User: The target is an ADP ribosyltransferase domain-containing protein from Mycobacteriaceae.

Target sequence: MAASPDPFDNLAYTFIRHPIDELGDAERAEIEAFTTGGFELVNGALRGHISMTPSLQLSIDTIRDALRRFPLEADMRVTREVGASDIGLSRADAAPAKIGRKLYELGFLSTSMNQIPPDSTTHADPIELDLLVPAGTPALAVGSLSDFPLERELLVIDAREIFIVDSRVNAVTRRWRLYGRVIPEGGLP

Starting minibinder: MKKKEKTNEDFKKFQKAFQEYDKELKENLSSDEFDDLVEELMDLFDYLPVDDVIKILEQRVKEVQ

Co-folded model of the target and the binder:
């Protein structure tokens, strides 16, 4: 193995589409609302940061039902930006301490099909996640439902575990990057 | 053809330019046509300077008006 290849070097970042017109009106509305700002309440409730209300539970169930109709046909490589504190680190340069450990995402896992995740101004100490999402995972390419379609969002179903296999500094962005495998239901194959 | 290295600033410039036309494009294109345009422009972004991609975007917008 060359000293420079990352652990996922053999898997390209690809762009997929889903037939969002086949979603019901309520499903499209909930996903559109989620992507325009509703993620704060939905994911907050799932993560236990705010109270779960019947309205939030209905939104969550609607989004889950929509995503479950679109199990991925192949493994996909995706990215996401988080803050160091979001994954229990005081500083991003401690990212290598996560190698061999799991991250737990209780909310819906918003990702990008782009190689570099969208740069967010909300994270003081950002870390890039470079993730392999296995075939069969419920996930939706949100496409024109997004206000930011160039981010190429792949919305992955909630309550995923991510096993971290490596960490490096991204030479292009100069940010710490964690390489992880999203664990399929039933554990790693 | 060789991919050009792009920075976060290049992407932000492209995204800002796209955002100016997002509503008009969604109003005039089907969901499939919109996704086709996004894929085309993101592919071009890999190979062209950002200013050239923006010019192509602007031409496509004129074609749907």
């Amino acid at each position: 193995m060359a000293a420079s290849p990352d652990p996922f070097d053999n898997l390209a970042y690809t762009f997929i589409r889903h037939p969002i017109d086949e979603l019901g009106d309520a499903e499209r509305a909930e996903i559109e609302a989620f992507t325009t700002g509703g993620f704060e309440l939905v994911n907050g409730a799932l993560r236990g940061h705010i109270s779960m209300t019947p309205s939030l539970q209905l939104s969550i169930d609607t989004i889950r039902d929509a995503l479950r109709r679109f199990p991925l046909e192949a493994d996909m490589r995706v990215t996401r930006e988080v803050g160091a504190s979001d994954i229990g680190l005081s500083r991003a340069d401690a990212a290598p301490a996560k190698i061999g450990r799991k991250l737990y995402e209780l909310g819906f896992l918003s990702t990008s099909m782009n190689q570099i995740p969208p740069d967010s101004t909300t994270h003081a100490d950002p870390i890039e996640l470079d993730l392999l999402v296995p075939a069969g995972t419920p996930a939706l390419a949100v496409g024109s439902l997004s206000d930011f379609p160039l981010e190429r969002e792949l919305l992955v179903i909630d309550a995923r575990e991510i096993f971290i296999v490596d960490s490096r500094v991204n030479a292009v962005t100069r940010r710490w990057r964690l390489y992880g495998r999203v664990i399929p239901e039933g554990g790693l194959p | 053809m060789k991919k050009k290295e792009k920075t976060n600033e290049d992407f932000k410039k492209f995204q800002k330019a796209f955002q100016e036309y997002d509503k008009e494009l969604k109003e005039n294109l089907s969901s499939d046509e919109f996704d086709d345009l996004v894929e085309e422009l993101m592919d071009l972004f890999d190979y062209l300077p950002v200013d050239d991609v923006i010019k192509i975007l602007e031409q496509r917008v004129k074609e749907v008006q």

Reply: All structures and binding outcomes here are computer predictions rather than measurements.

User: In round 1, do E5R, K12R and M42R raise binding?

Reply: They don't; predicted binding falls sharply. Originally, loop residue E5 grazes target V172, K12 in helix 1 forms a salt bridge with target D119, and M42 in helix 2 rests against target L150 and R152. The variant cannot be placed reliably, so the cause is unclear. The starting design remains the incumbent.

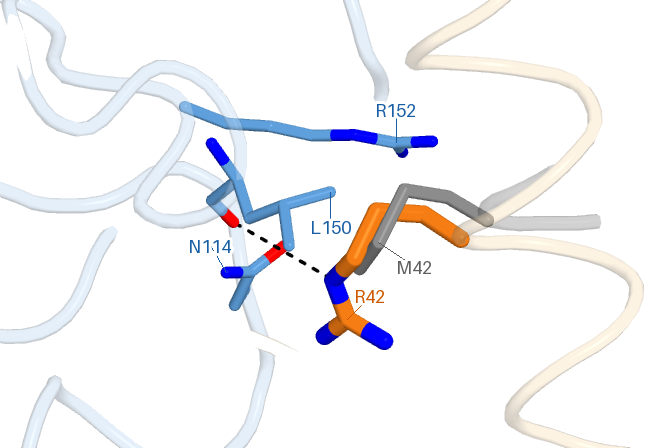
M42R near target N114, L150 and R152, with the old side chain gray, the new orange and target residues blue. In every panel, a dashed line is a polar contact in that particular model; a bond that most other predictions lack is treated as absent in the text.

User: Do Q15Y, Q19W and E39M weaken or strengthen association?

Reply: They greatly weaken it in the model. In the incumbent, Q15 hydrogen-bonds to target E151, Q19 brushes target F148, and E39 pairs with target R17. Lost polar contacts or added bulk could be responsible, but no dependable structure emerges.

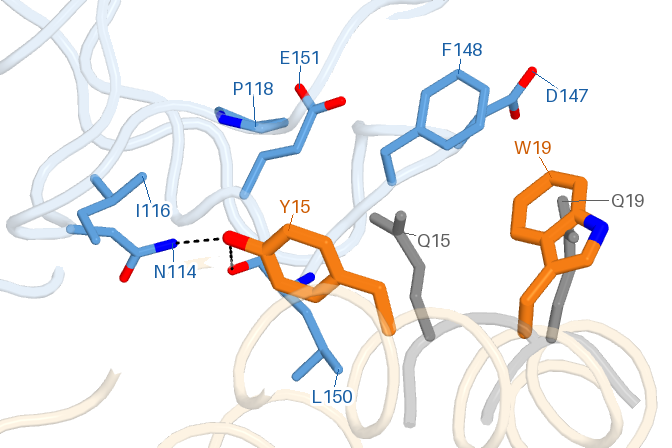
Q15Y and Q19W near target D147, F148, L150 and E151.

User: N8H, K12R and S31T: tighter, looser or the same?

Reply: Tighter, by prediction, making this the incumbent. In helix 1, H8 keeps asparagine's contact with target D119 and adds T173 and R175, while R12 preserves the salt bridge. In helix 2, T31 turns glancing contacts into packing against target I20 and a hydrogen bond to D21. The added ring and methyl group may both improve the fit.

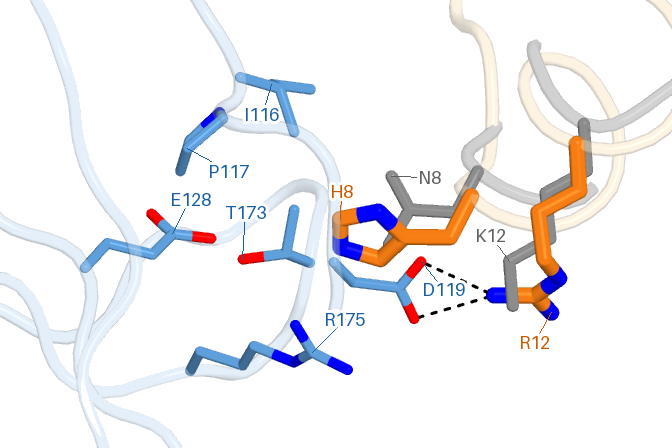
N8H and K12R near target D119, T173 and R175.

User: How do H8F and K26Q affect the thermodynamic favourability of binding?

Reply: It is predicted to drop steeply. F8 keeps histidine's neighbours and adds target I116, but its ring lacks hydrogen-bonding groups. Q26, in helix 1, loses lysine's hydrogen bonds to the target backbone at S144 and S146. Either could matter.

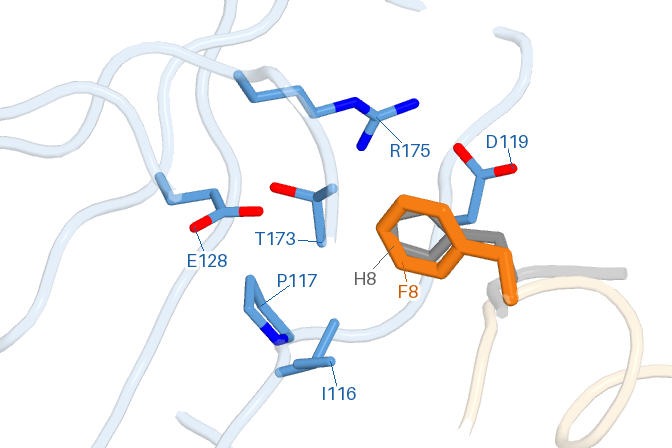
H8F near target I116, D119, T173 and R175.

User: Do H8R, F14V and F18L improve binding?

Reply: No, computed binding is far weaker. R8 gains salt bridges with target E81, D119 and E128, but approaches the positive R175. V14 and L18 still touch target L150, though L18 loses P149. Repulsion or thinner hydrophobic packing may outweigh the new bridges.

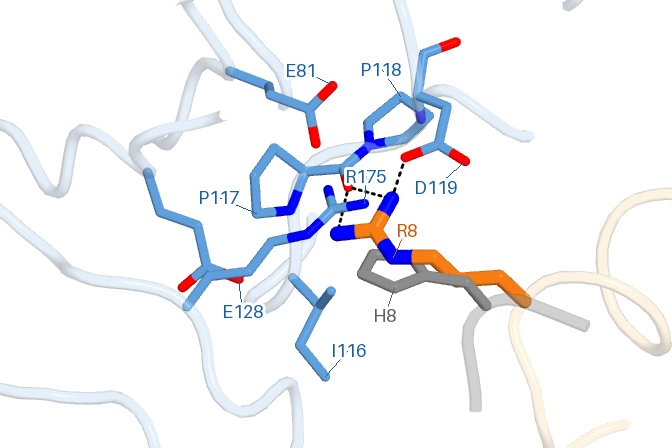
H8R near target E81, D119, E128 and R175.

User: In round 6, is association weaker or stronger with H8Q, N28K and T31S?

Reply: Much weaker, as modelled. Q8 loses target T173 and R175, and S31 keeps its bond to target D21 but loses I20. Binder position 28 makes no lasting contact either way. The packing gained in round 3 is undone, which plausibly explains the decline.

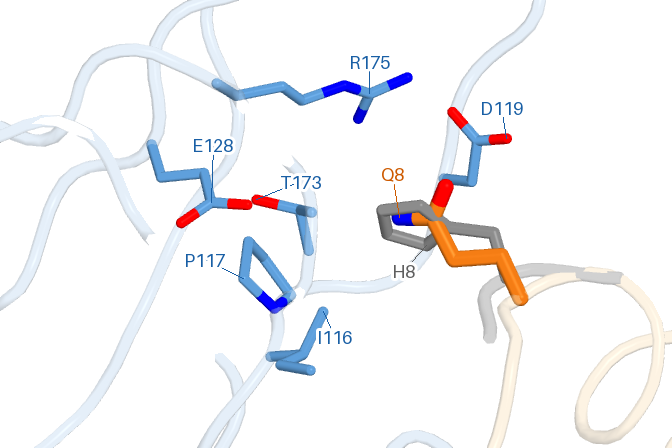
H8Q near target D119, T173 and R175.

User: What is the verdict on R12S, D32K and M42I?

Reply: Far looser predicted binding. S12 gives up the salt bridge to target D119, and K32 puts a positive charge beside target R17, which aspartate only grazed. I42 keeps methionine's partners, so the charge changes look the likelier cause.

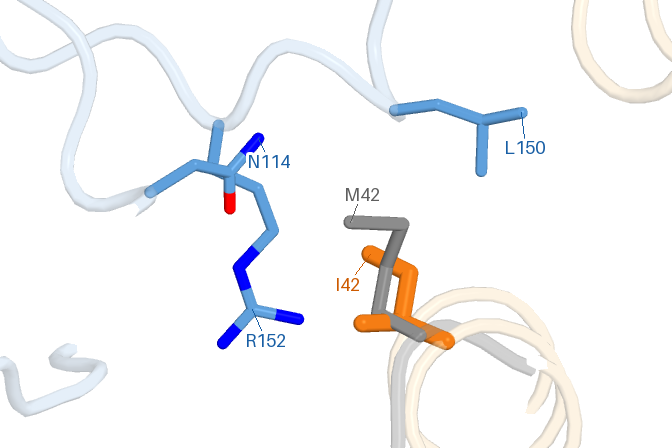
M42I near target N114, L150 and R152.

User: What happens to favourability with H8M, T31R and F34L?

Reply: It falls a long way in the prediction. M8 trades target T173 and R175 for I116, and L34 in helix 2 loses target P149. R31 forms a salt bridge with target D21 but sits near target R28, possibly offsetting that gain.

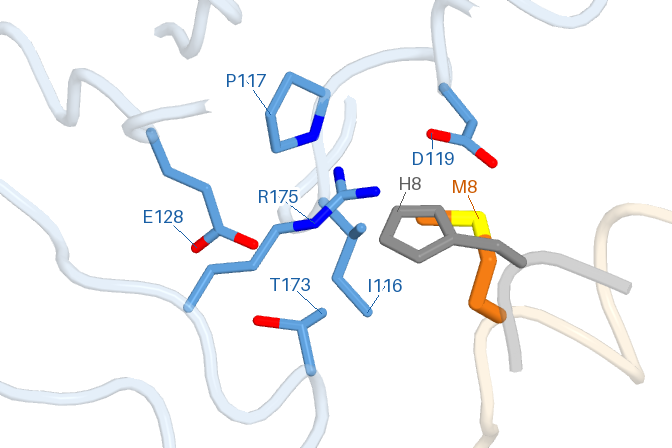
H8M near target I116, D119, T173 and R175.

User: Do F18T and D36W raise binding?

Reply: No, they are expected to lower it greatly. They remove a ring lying against target P149 and L150 and an acid paired with target R17. Both losses could hurt, though the variant's own contacts are too uncertain to describe.

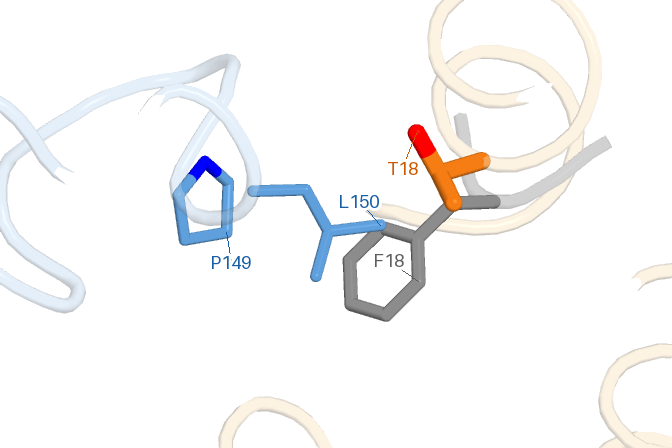
F18T near target P149 and L150.

User: Do F14L and D22L weaken or strengthen association?

Reply: They strengthen it in the model, and both join the incumbent. L14 still touches target L150. In helix 1, D22 sat near the similarly negative target D147, whereas L22 nestles against D147 and P149, probably replacing repulsion with packing. Elsewhere, binder H8 and Q19 gain hydrogen bonds to the target backbone at P117 and D147, respectively.

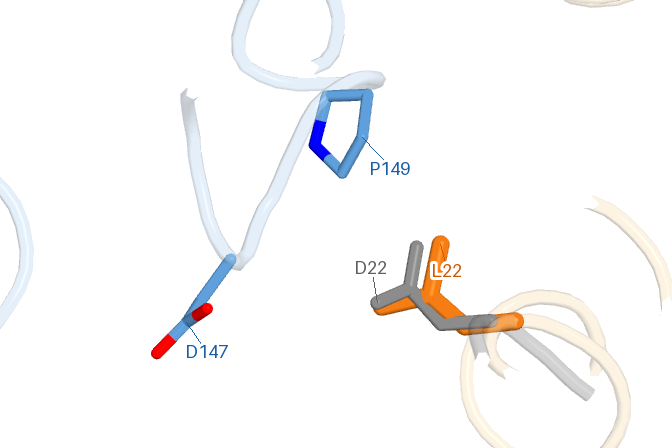
D22L near target D147 and P149.

User: Tighter, looser or the same with F11Q, Q15N and K26T?

Reply: Much looser, by prediction. F11 lay against target L150 and E151, while Q11 meets I116 instead. Binder position 15 stays marginal, and T26 loses the bonds to target S144 and S146. The mutations at 11 and 26 are the likelier causes.

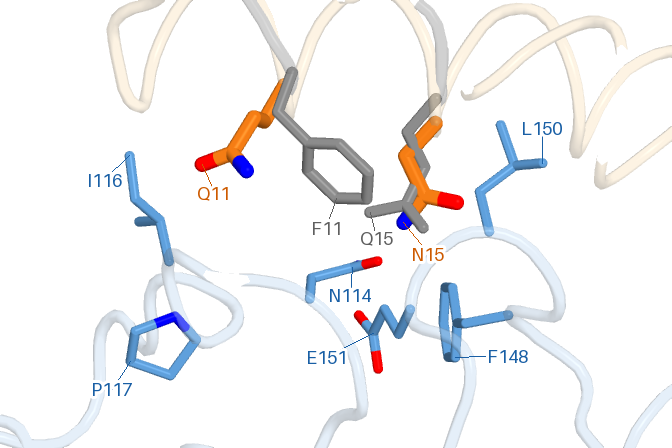
F11Q and Q15N near target I116, F148, L150 and E151.

User: In round 12, how do H8A and Q19W affect favourability?

Reply: Computed favourability drops sharply. Of histidine's partners, the small A8 keeps only target D119. W19 retains the backbone bond to target D147 but shifts its packing from F148 to D147 and P149. Binder R12 also loses its salt bridge, suggesting a wider disturbance.

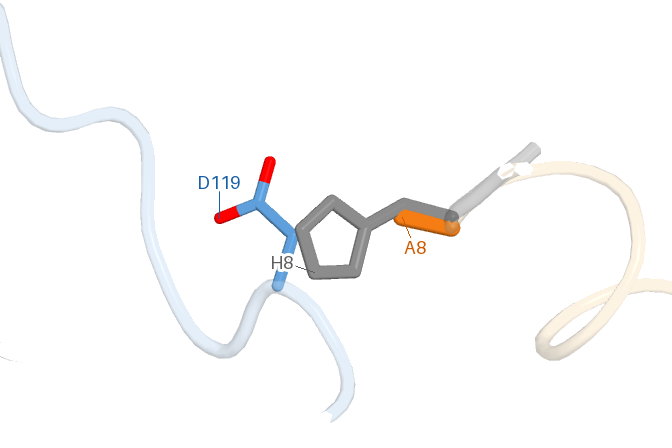
H8A near target D119, with the old binder laid onto the new pose.

User: Does binding rise with L14F, Q15H and D36Q?

Reply: It doesn't; it is predicted to fall steeply, with no trustworthy bound arrangement. L14F restores the original ring at a position facing target L150, Q15H alters a marginal contact, and D36Q removes a charge paired with target R17. Their effects cannot be separated.

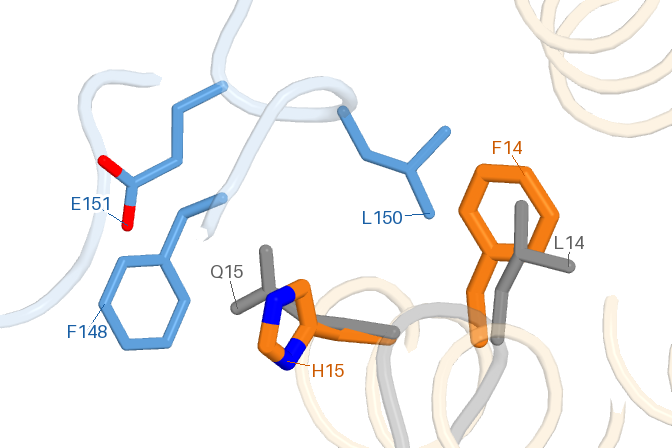
Q15H and L14F near target F148, L150 and E151.

User: Do T7P, S30T and E39N weaken or strengthen association?

Reply: They strengthen the modelled association, giving a new incumbent. P7 in helix 1 meets the hydrophobic target residues I116 and V172, where threonine had no stable contact. Loop position 30 stays unengaged. N39 remains against target F15 and swaps the R17 salt bridge for a hydrogen bond to R152, while binder D32 now pairs with target R17. Either the packing or the rearranged polar contacts could explain the gain.

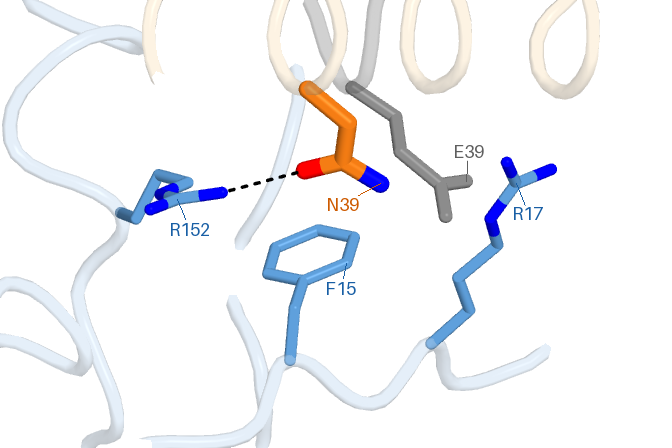
E39N near target F15, R17 and R152.

User: What is the verdict on H8K and V38W?

Reply: Far looser, the prediction says. H8 sits among target I116, D119, T173 and R175, and V38 in helix 2 against target P149, L150 and R152. Lysine may fit poorly or tryptophan may crowd its site, but there is no reliable structure to check.

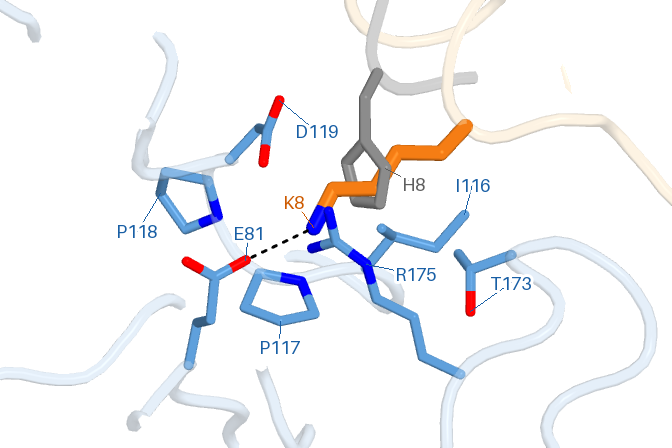
H8K near target I116, D119, T173 and R175.

User: How does favourability respond to H8E, L14W and N39W?

Reply: It plunges in the model, and the binder's placement is uncertain. E8 could repel target D119, while the tryptophans may be too bulky where L14 met target L150 and N39 bonded to target R152.

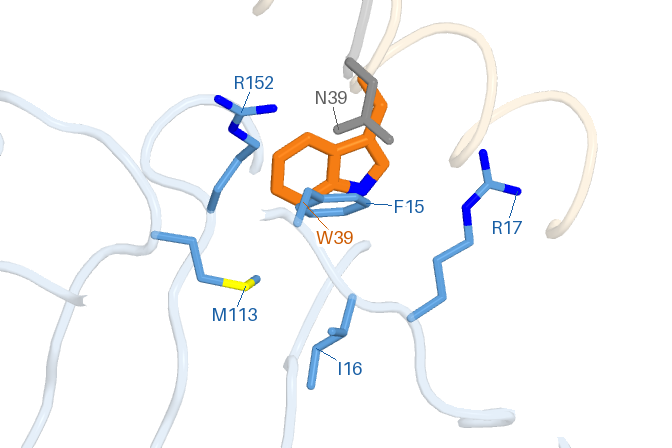
N39W near target F15, R17 and R152, with the variant laid onto the earlier design's pose.

User: Do D35E and D36Q raise binding?

Reply: No, they lower predicted binding. D35 simply rested against target R17; the longer E35 adds a salt bridge to it and hydrogen bonds to target S144. However, Q36 loses its own bridge to target R17, and binder P7 leaves target I116. These losses may outweigh the gains.

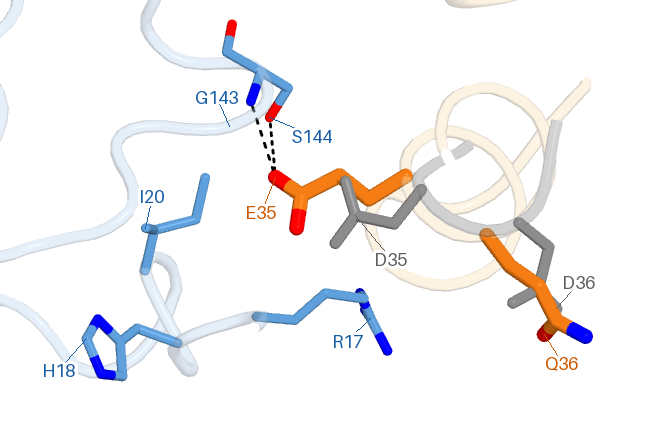
D35E and D36Q near target R17, G143 and S144.

User: Do K4Y and K26P weaken or strengthen association?

Reply: They weaken it, as computed. Y4 loses a faint loop contact with target V172. P26 cannot make lysine's hydrogen bond to the backbone of target S144, and may also distort helix 1.

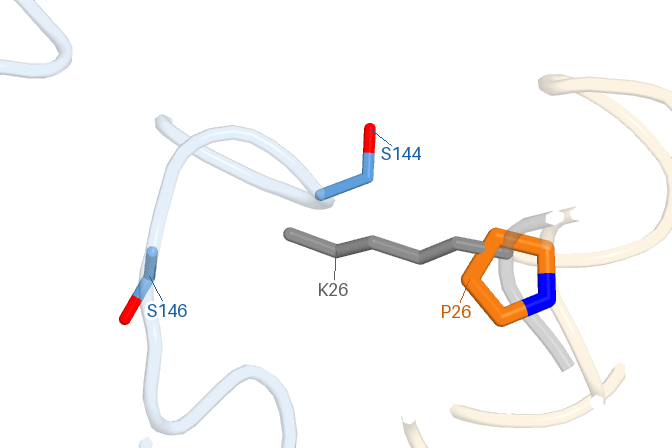
K26P near target S144 and S146.

User: Which design is best overall, and what does this target want?

Reply: The round 14 incumbent, carrying T7P, N8H, K12R, F14L, D22L, S30T, S31T and E39N. It is predicted to bind far better than the start, with a confidently modelled interface.

Final sequence: MKKKEKPHEDFRKLQKAFQEYLKELKENLTTDEFDDLVNELMDLFDYLPVDDVIKILEQRVKEVQ

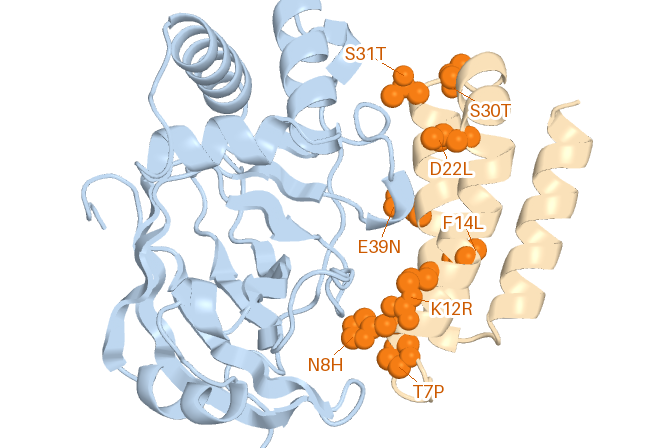
The final complex, with the target pale blue, the binder pale orange and side chains that differ from the start as orange spheres.

Mutations always come in groups here, so preferences at single positions are inferences. The predictions favour hydrophobic cover over target P149 and L150, supplied by binder F11, L14, F18, L22, F34, V38 and M42. Around target I116 and D119, they favour proline at binder position 7, histidine at 8 and a positive side chain at 12. Every variant replacing H8 fares far worse.

They also favour polar anchors: binder K26 and Q19 bonding to the target backbone, T31 fitting target I20 and D21, N39 bonding to target R152, and acids at 32 and 36 facing target R17.

They disfavour like charges near target R17 or D147, smaller replacements for the phenylalanines at 11, 18 and 34, tryptophans within the interface, and giving up binder K26 or D36, even when new contacts appear elsewhere.